Tuning a minibinder against a GrpB family protein

The target is a GrpB family protein from Devosiaceae, or possibly one domain of it: MNDGVILADYDPAWARRFTIEQDRLRAVLEPEPLTIAHIGSTAIIGLAAKPVIDILIHVADRAQALASIPAVEALGYANVPNYVDPHRVVLIKRRADGERTHHVHVHSDADEVRRHLMFRDRLRTDPVALADYAALKRDLAQRFPADRAAYSKHKTAFIDAMVLGMGGPARKTPWNP

The starting design is a 63-residue minibinder: DLEKEYKEIKDKYQQAYYEKGVGGDDLDSDFYYLEDLSDKKDKEDLKELSKEYLEIFEKYESQ

Structure prediction before any mutation:
């Protein structure tokens, strides 16, 4: 067994799973977040992805992000420390067999929220960009089949260049040499 | 002088995470966190570094 990328064909159920979880999150979060958005590859129709639903929650500040943890945990998530970006809280929901089903990203930095949404929206609306990204992932999986770190580094460079090319903010965290 | 210390530890921490692929792909569902690392030594080394970073971060934010 290796740490290679395992991708499933696009499944329309991913959007429905997001909507269900979005409703659950809205019901428990106080104060109400600025936005709850479907992000990542499962948010893009036709893109093969690991079948984990990534959810972005935008809140006003770090105190609100930290305060959200017990409410999200009550829905079955476990908080994961993310020391790379202290303005982001990450929580993971798993099935009984240990497989991840959802990632929740609570962001208090509006520029990071913009980066997530700009990337998602470009792939949703530009089939050439989508094809380029899909081809990149395939190429990187061939080049780095057992090296998740190298795979991630090169993918991040493509993502950051796309966001910057659209006039979006530079990455404030690692991967910006 | 605290600002210099903060910038140095932040760069060191970010570079170490970057080298292991942790946190680098967080705009796509394939991103990886510290607990995704299979190498126990790498995981322990990053935990110690992150503790050091957070201590300095908290001092910097409190000024």
């Amino acid at each position: 067994m290796n740490d290679g990328v395992i991708l499933a064909d696009y499944d329309p159920a991913w959007a429905r799973r997001f909507t269900i979880e979005q409703d659950r999150l809205r019901a428990v979060l106080e104060p109400e977040p600025l936005t709850i958005a479907h992000i990542g590859s499962t948010a893009i129709i036709g893109l093969a992805a690991k079948p984990v639903i990534d959810i972005l929650i935008h809140v006003a500040d770090r105190a609100q992000a930290l305060a959200s943890i017990p409410a999200v945990e009550a829905l079955g998530y476990a908080n994961v420390p993310n020391y790379v970006d202290p303005h982001r809280v990450v929580l993971i929901k798993r099935r009984a067999d240990g497989e991840r089903t959802h990632h929740v990203h609570v962001h208090s930095d509006a520029d990071e929220v913009r980066r997530h949404l700009m990337f998602r929206d470009r792939l949703r609306t530009d089939p050439v960009a989508l094809a380029d990204y899909a081809a990149l992932k395939r190429d990187l999986a061939q080049r780095f089949p057992a090296d998740r770190a190298a795979y991630s580094k090169h993918k991040t460079a493509f993502i950051d260049a796309m966001v910057l090319g659209m006039g979006g903010p530079a990455r404030k965290t690692p991967w910006n040499p | 002088d605290l600002e210099k210390e903060y910038k140095e530890i932040k760069d060191k921490y970010q570079q170490a995470y970057y080298e292991k692929g942790v946190g680098g792909d967080d705009l796509d569902s394939d991103f990886y966190y510290l607990e995704d690392l299979s190498d126990k030594k790498d995981k322990e080394d990053l935990k110690e570094l992150s503790k050091e970073y957070l201590e300095i971060f908290e001092k910097y934010e409190s000024q």

Its two helices are joined by a long loop that makes most of the contacts. In that loop, L27 rests against target R115, H116, F119 and I159, D28 reaches target S41, Y133, K137 and K155, and F31 lies against target H103 and H105. The first helix leans on target V84, P174 and W175, and the second touches target P86. All structures and outcomes here are computer predictions, and none has been measured.

1. What happens when the binder's loop takes G23M and D26N? Result: predicted binding is essentially unchanged. M23 reaches target S152, while N26 gives up salt bridges to target R88 and R171 for a hydrogen bond to T156 and contact with I159. These exchanges may cancel out, and the start remains the working design.

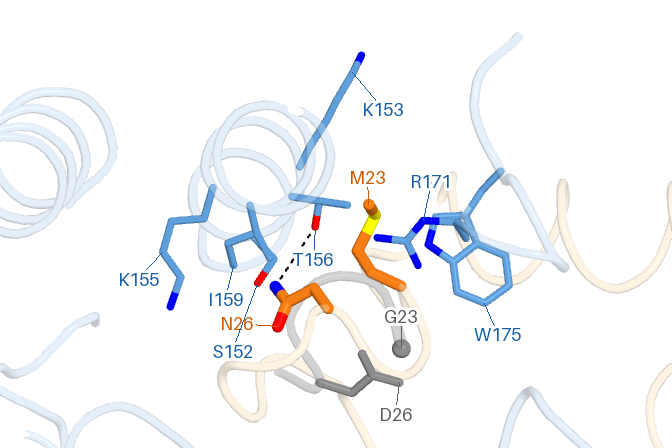
G23M and D26N near target S152, T156 and I159, with old side chains gray, new ones orange and target residues blue. Throughout, dashed lines are the polar contacts of just the one model drawn; the description keeps to bonds found in a majority of the models.

2. How do Y32R in the loop and L54F in the second helix fare? Result: the candidate scores above the start and becomes the working design. R32 keeps the tyrosine's contact with target R148 and adds a salt bridge to target D3. Binder L54 had no consistent partner, whereas the larger F54 reaches target N82 and P86. Either replacement could supply the gain.

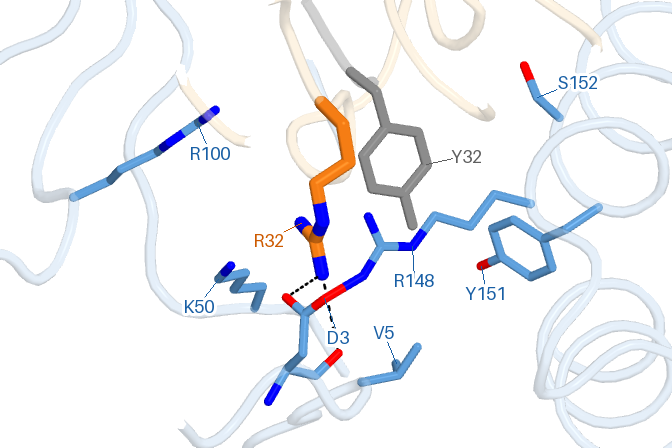
Y32R shown with target D3, R100 and R148.

3. What do the loop replacements G23K and R32A do? Result: predicted binding is weaker, so neither is kept. The candidate has no reliable placement on the target. Alanine cannot form R32's salt bridge to target D3, and lysine replaces a flexible glycine that only grazed target Y83, but their effects cannot be separated.

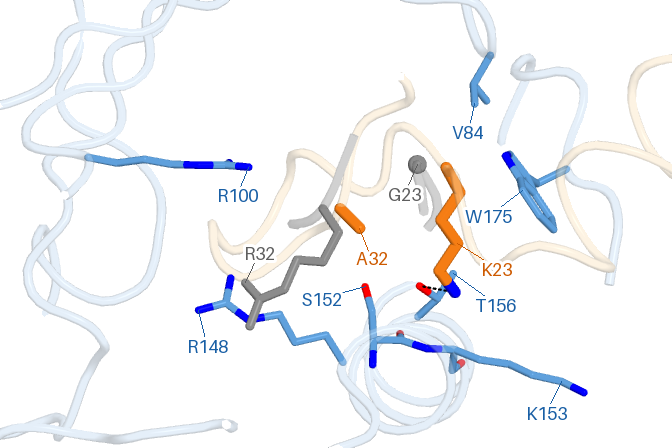
G23K and R32A beside target R148, S152 and W175.

4. How does the loop respond to V22I and D28S? Result: the pair is predicted to be neutral and is not adopted. I22 brushes target V84 and W175, where valine had no regular contact. S28 swaps aspartate's links to target S41, Y133 and K137 for a hydrogen bond to K155. Removing a negative charge near target D54 may offset the loss.

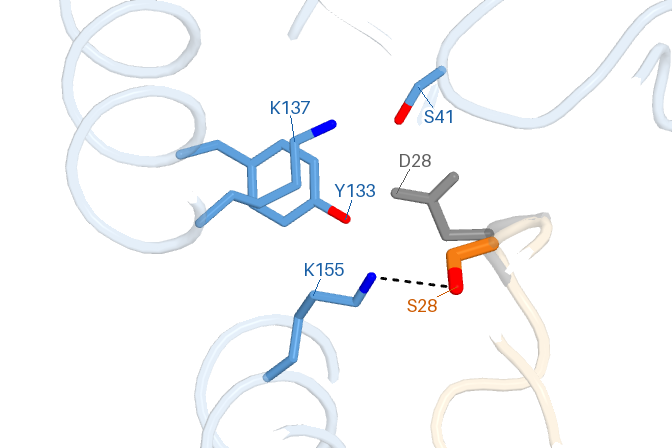
D28S among target S41, Y133, K137 and K155.

5. What about F31L alone in the loop? Result: it scores level with the working design, which stays as it is. Leucine keeps the contacts with target H103 and H105 and the backbone hydrogen bond to R100, while trading V90 and I92 for Y83. An aromatic ring appears unnecessary here.

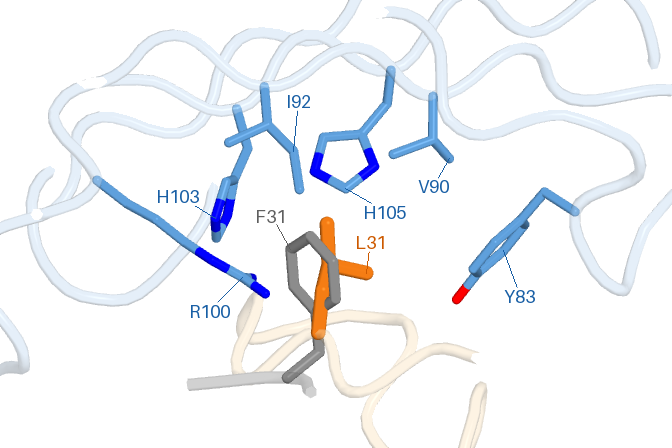
F31L with target Y83, V90, I92, H103 and H105.

6. What comes of the loop replacement G24V? Result: predicted binding is about the same, and glycine stays. Valine settles against target T156 and W175, which glycine only skimmed, but binder F31 loses contact with target I92. The added side chain brings no apparent net benefit in this setting.

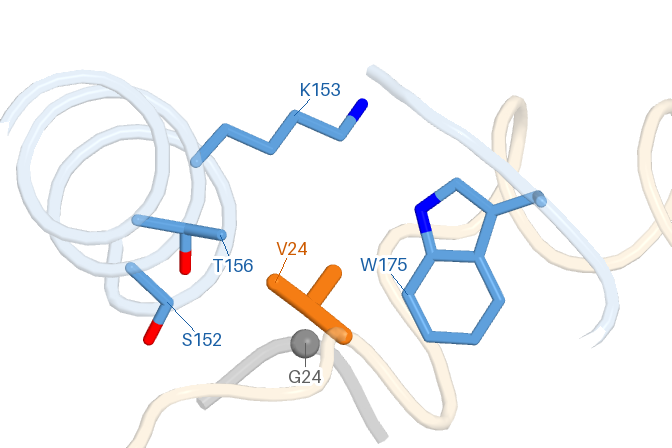
G24V near target K153, T156 and W175.

7. What if F31L is combined with the nearby Y33T? Result: this candidate is expected to be a stronger binder, and both replacements carry forward. The binder shifts, leaving L31 against target I92 and R100. T33 loses tyrosine's contacts with target V80, I92 and R94 and just grazes R148, while binder D25 gains a salt bridge to target R115. Since F31L alone was neutral, the benefit probably comes from Y33T or the combination, perhaps by letting the loop resettle.

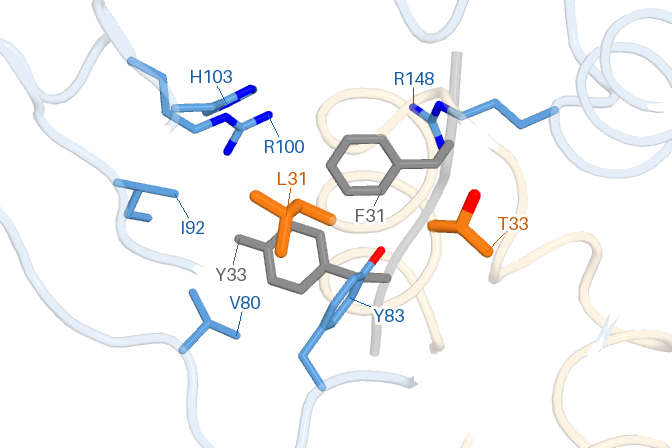
F31L and Y33T near target V80, I92, R100 and R148, with the old binder overlaid on the new pose.

8. How do D30W and R32E play out in the loop? Result: predicted binding is far weaker, and both are dropped. No dependable pose emerges. Previously, D30 hydrogen-bonded to target Y83, and R32 lay against target R148, close to R100. Glutamate might seem suited to those arginines, so the old contacts offer no simple explanation, though tryptophan's bulk could be hard to fit.

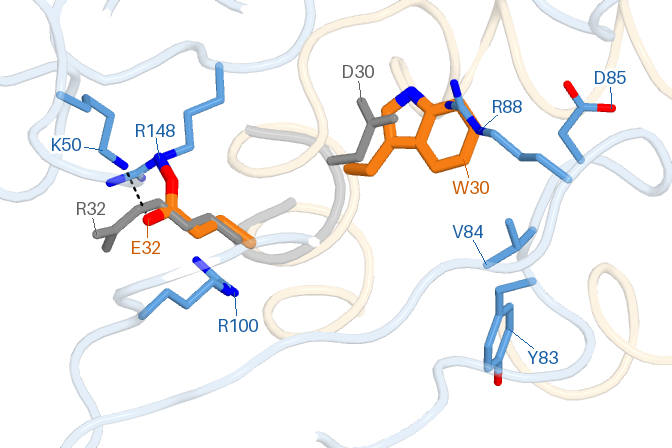
D30W and R32E with target Y83, R100 and R148.

9. What follows when the loop takes D25H and D26L? Result: the candidate scores about even with the working design and is set aside. The aspartates' salt bridges disappear, D25's with target R115 and R171 and D26's with target K50 and K155. In a shifted pose, H25 hydrogen-bonds to target T173 and L26 lies against target S152 and T156. Those charge pairs seem replaceable.

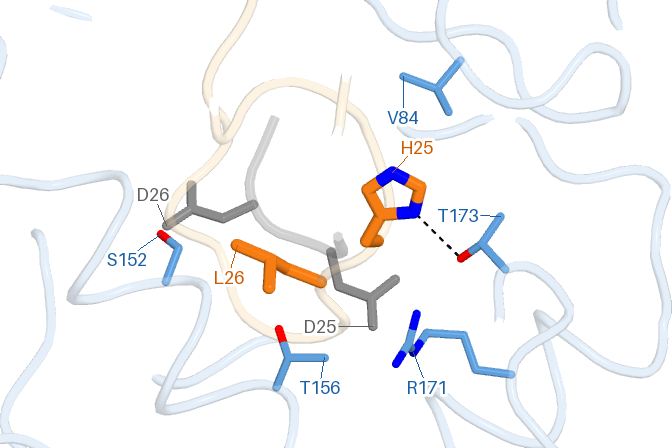
D25H and D26L near target S152, T156 and T173, with the old binder superposed on the new pose.

10. What is the effect of D26E alone? Result: it is predicted to be strongly deleterious and is discarded. Aspartate paired with target K50 and K155, but the glutamate version has no trustworthy pose. Charge is conserved, and the earlier candidates tolerated asparagine and leucine here, so shape may matter: those two branch at the same carbon as aspartate, while glutamate branches farther out.

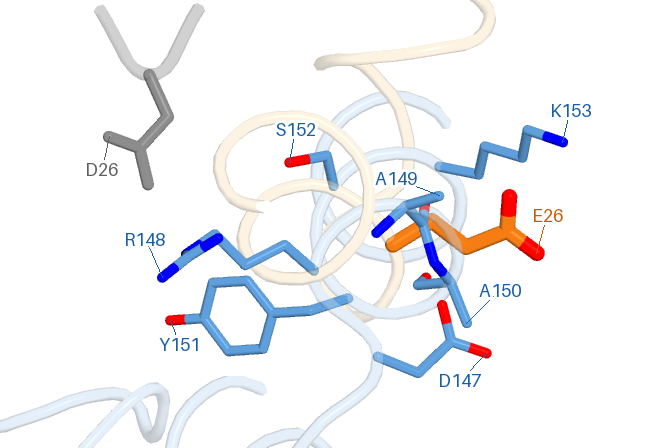
D26E near target R148, S152 and K153, with the variant laid over the earlier pose.

11. Where do the loop replacements D25S and L31Y lead? Result: the candidate scores below the working design and is not kept. The binder moves, and S25 makes a hydrogen bond to target R171 in place of aspartate's salt bridges to R115 and R171. Y31 leaves target I92 for Y83 and H103. Histidine at 25 and phenylalanine at 31 were tolerated, so neither lost charge nor ring size alone explains the decline.

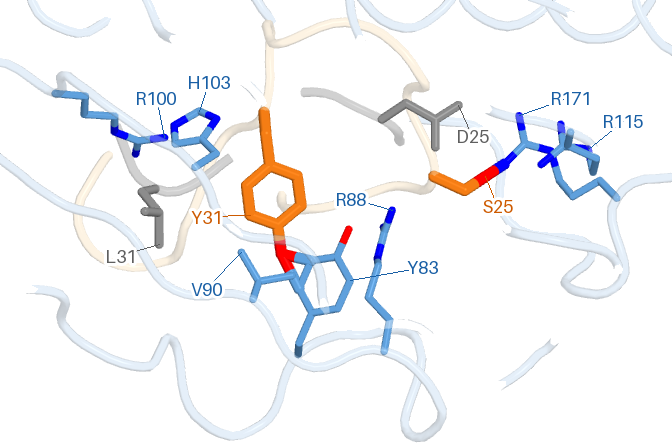
D25S and L31Y with target Y83, H103, R115 and R171, the old binder overlaid on the new pose.

12. How does the second helix take F54M and F57Y? Result: the pair is predicted to destabilize the complex, so both phenylalanines stay. Binder F54 covered the target loop from N82 to P86, whereas methionine touches only P86. Y57 gains a hydrogen bond to target H87 but loses R62 and P86. Reduced coverage of this loop is a plausible cause.

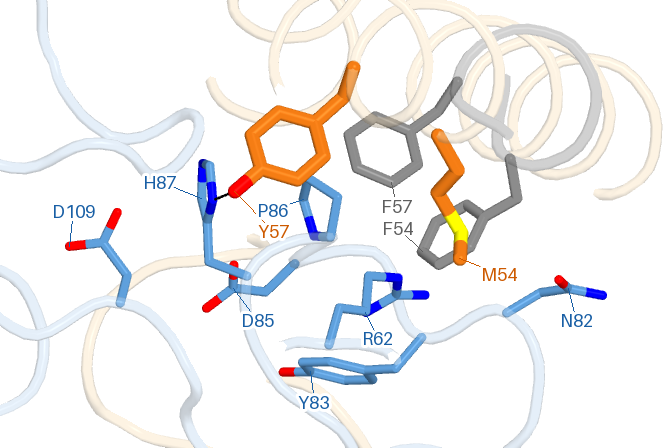
F54M and F57Y beside target R62, N82, P86 and H87.

13. What do D28W in the loop and F54Y in the second helix bring? Result: this is expected to be a weaker binder, and the working design stands. As the pose changes, W28 exchanges salt bridges to target K50 and R100 for broad contact with a region including F119, L123, Y133 and I159. Y54 hydrogen-bonds to the backbone of target Y83 but loses V84 and D85. More nonpolar contact does not guarantee a gain, and either replacement could be responsible.

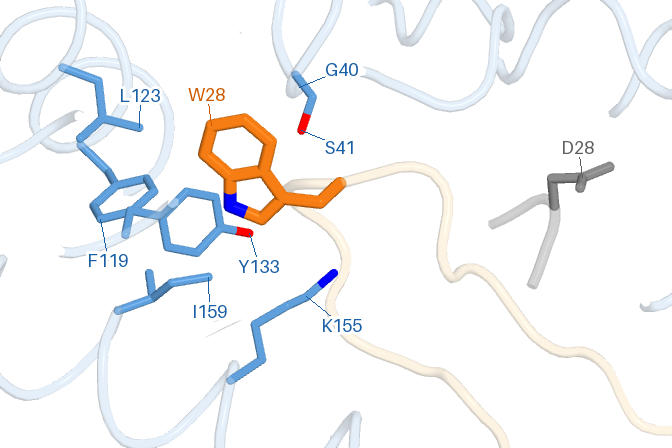
D28W among target F119, L123, Y133 and I159, with the old binder superposed on the new pose.

14. What happens with L27M and L31V in the loop? Result: they are predicted to be neutral and are not carried forward. The loop rearranges, with position 27 moving from target Y83, V90, H103 and H105 to R115, H116, F119 and I159, where L27 sat at the start. V31 leaves target I92 for Y83, V90 and H103. Both patches appear to accept several nonpolar side chains.

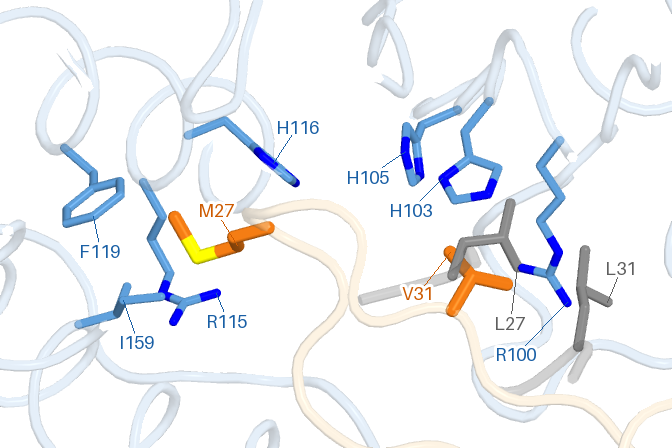
L27M and L31V with target H103, H116, F119 and I159, the old binder overlaid on the new pose.

15. How does G24V fare now that the loop carries L31 and T33? Result: it is predicted to stabilize the complex and joins the working design. Glycine only brushed target T156, R171 and W175, while valine rests against K153. The pose shifts, and binder Y18 gains a backbone hydrogen bond to target K153 and contact with P177. This replacement was neutral earlier, so its value seems to depend on the surrounding loop.

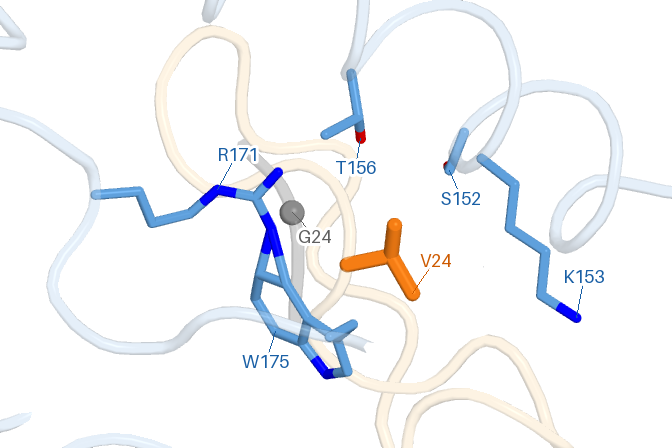
G24V near target K153, T156 and W175.

16. What does D26E do with V24 in place? Result: the candidate scores far below the working design, and aspartate stays. D26 here forms a salt bridge with target R115 and sits near target E112, while glutamate again yields no reliable pose. The same drop with different partners suggests a problem with loop geometry more than with any particular salt bridge.

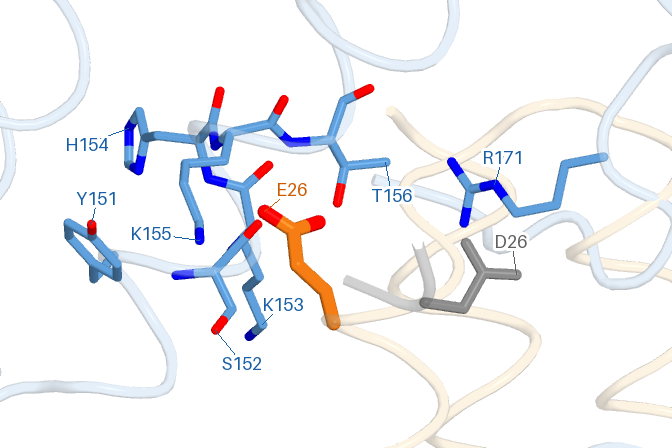
D26E near target S152, K155 and T156, with the variant laid over the earlier pose.

17. What comes of Q14H in the first helix and D30E in the loop? Result: predicted binding is stronger, and both enter the working design. Glutamine touched target T173, and histidine adds P174, W175 and V84, with a hydrogen bond to the V84 backbone. E30 keeps the salt bridges to target K50 and R148 and also reaches Y151. Both broaden the interface, so either may contribute.

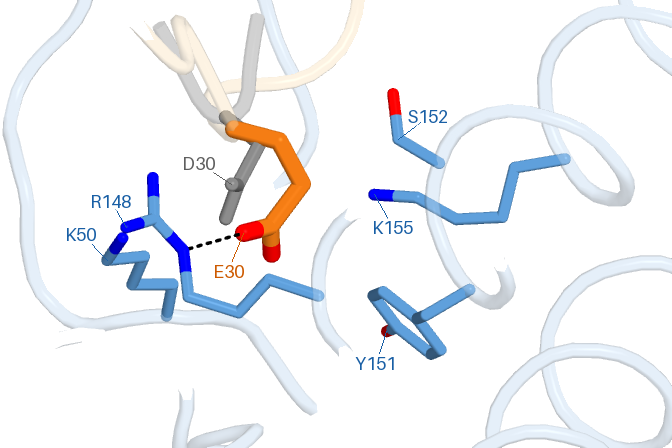
D30E with target K50, R148 and Y151.

18. How do S29G and E30D affect the loop? Result: predicted binding hardly changes, and the working design is retained. G29 loses serine's contacts with target K50 and D54 but hydrogen-bonds to H103 through its backbone. D30 keeps the salt bridge to target R148 and trades K50 and Y151 for S152. This hints that H14 drove the previous gain, although S29G clouds the comparison.

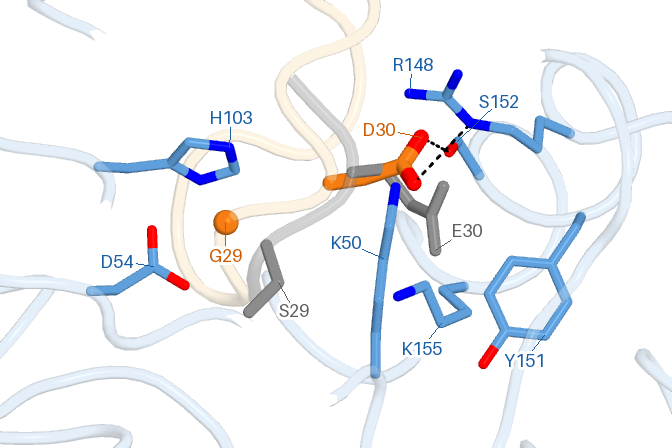
S29G and E30D among target K50, D54, H103 and R148.

The best design overall is candidate 17, which carries Q14H, G24V, D30E, F31L, Y32R, Y33T and L54F and scores far above the start: DLEKEYKEIKDKYHQAYYEKGVGVDDLDSELRTLEDLSDKKDKEDLKELSKEYFEIFEKYESQ

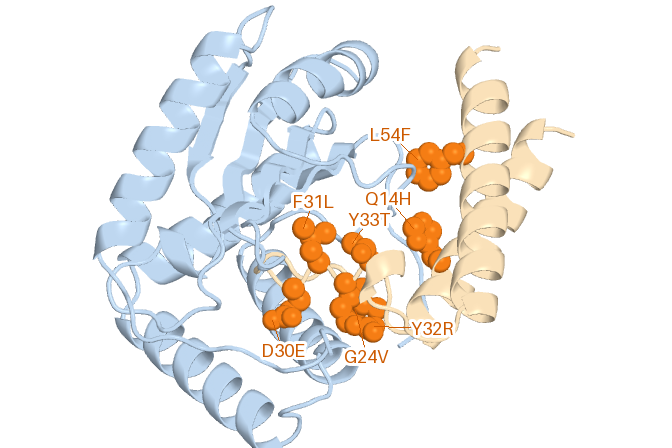
The whole final complex, with the target pale blue, the binder pale orange and side chains that differ from the start as orange spheres.

So what does this target want? The predictions favor a loop that combines nonpolar anchors with acidic side chains. Binder 27 suits leucine or methionine against target H116, F119 and I159, and binder 31 suits a nonpolar residue such as leucine near target H103 and H105. Aspartate at 26 and 28 and either acid at 30 complement target K50, K137, R148 and K155, though individual salt bridges often seem dispensable. Arginine at 32 reaches target D3, and a small threonine at 33 is favored alongside L31.

Around this core, the predictions favor phenylalanines at binder 54 and 57 over the target's N82 to H87 loop, histidine at 14 between target V84 and W175, and, with L31 and T33 present, valine at 24 against target K153.

The clearest thing to avoid is glutamate at binder 26. Tryptophan at 28 or 30, removing R32, and replacing either second-helix phenylalanine also accompany weaker predicted binding, as do G23K and the pairing of D25S with L31Y, but each was tested only alongside another replacement.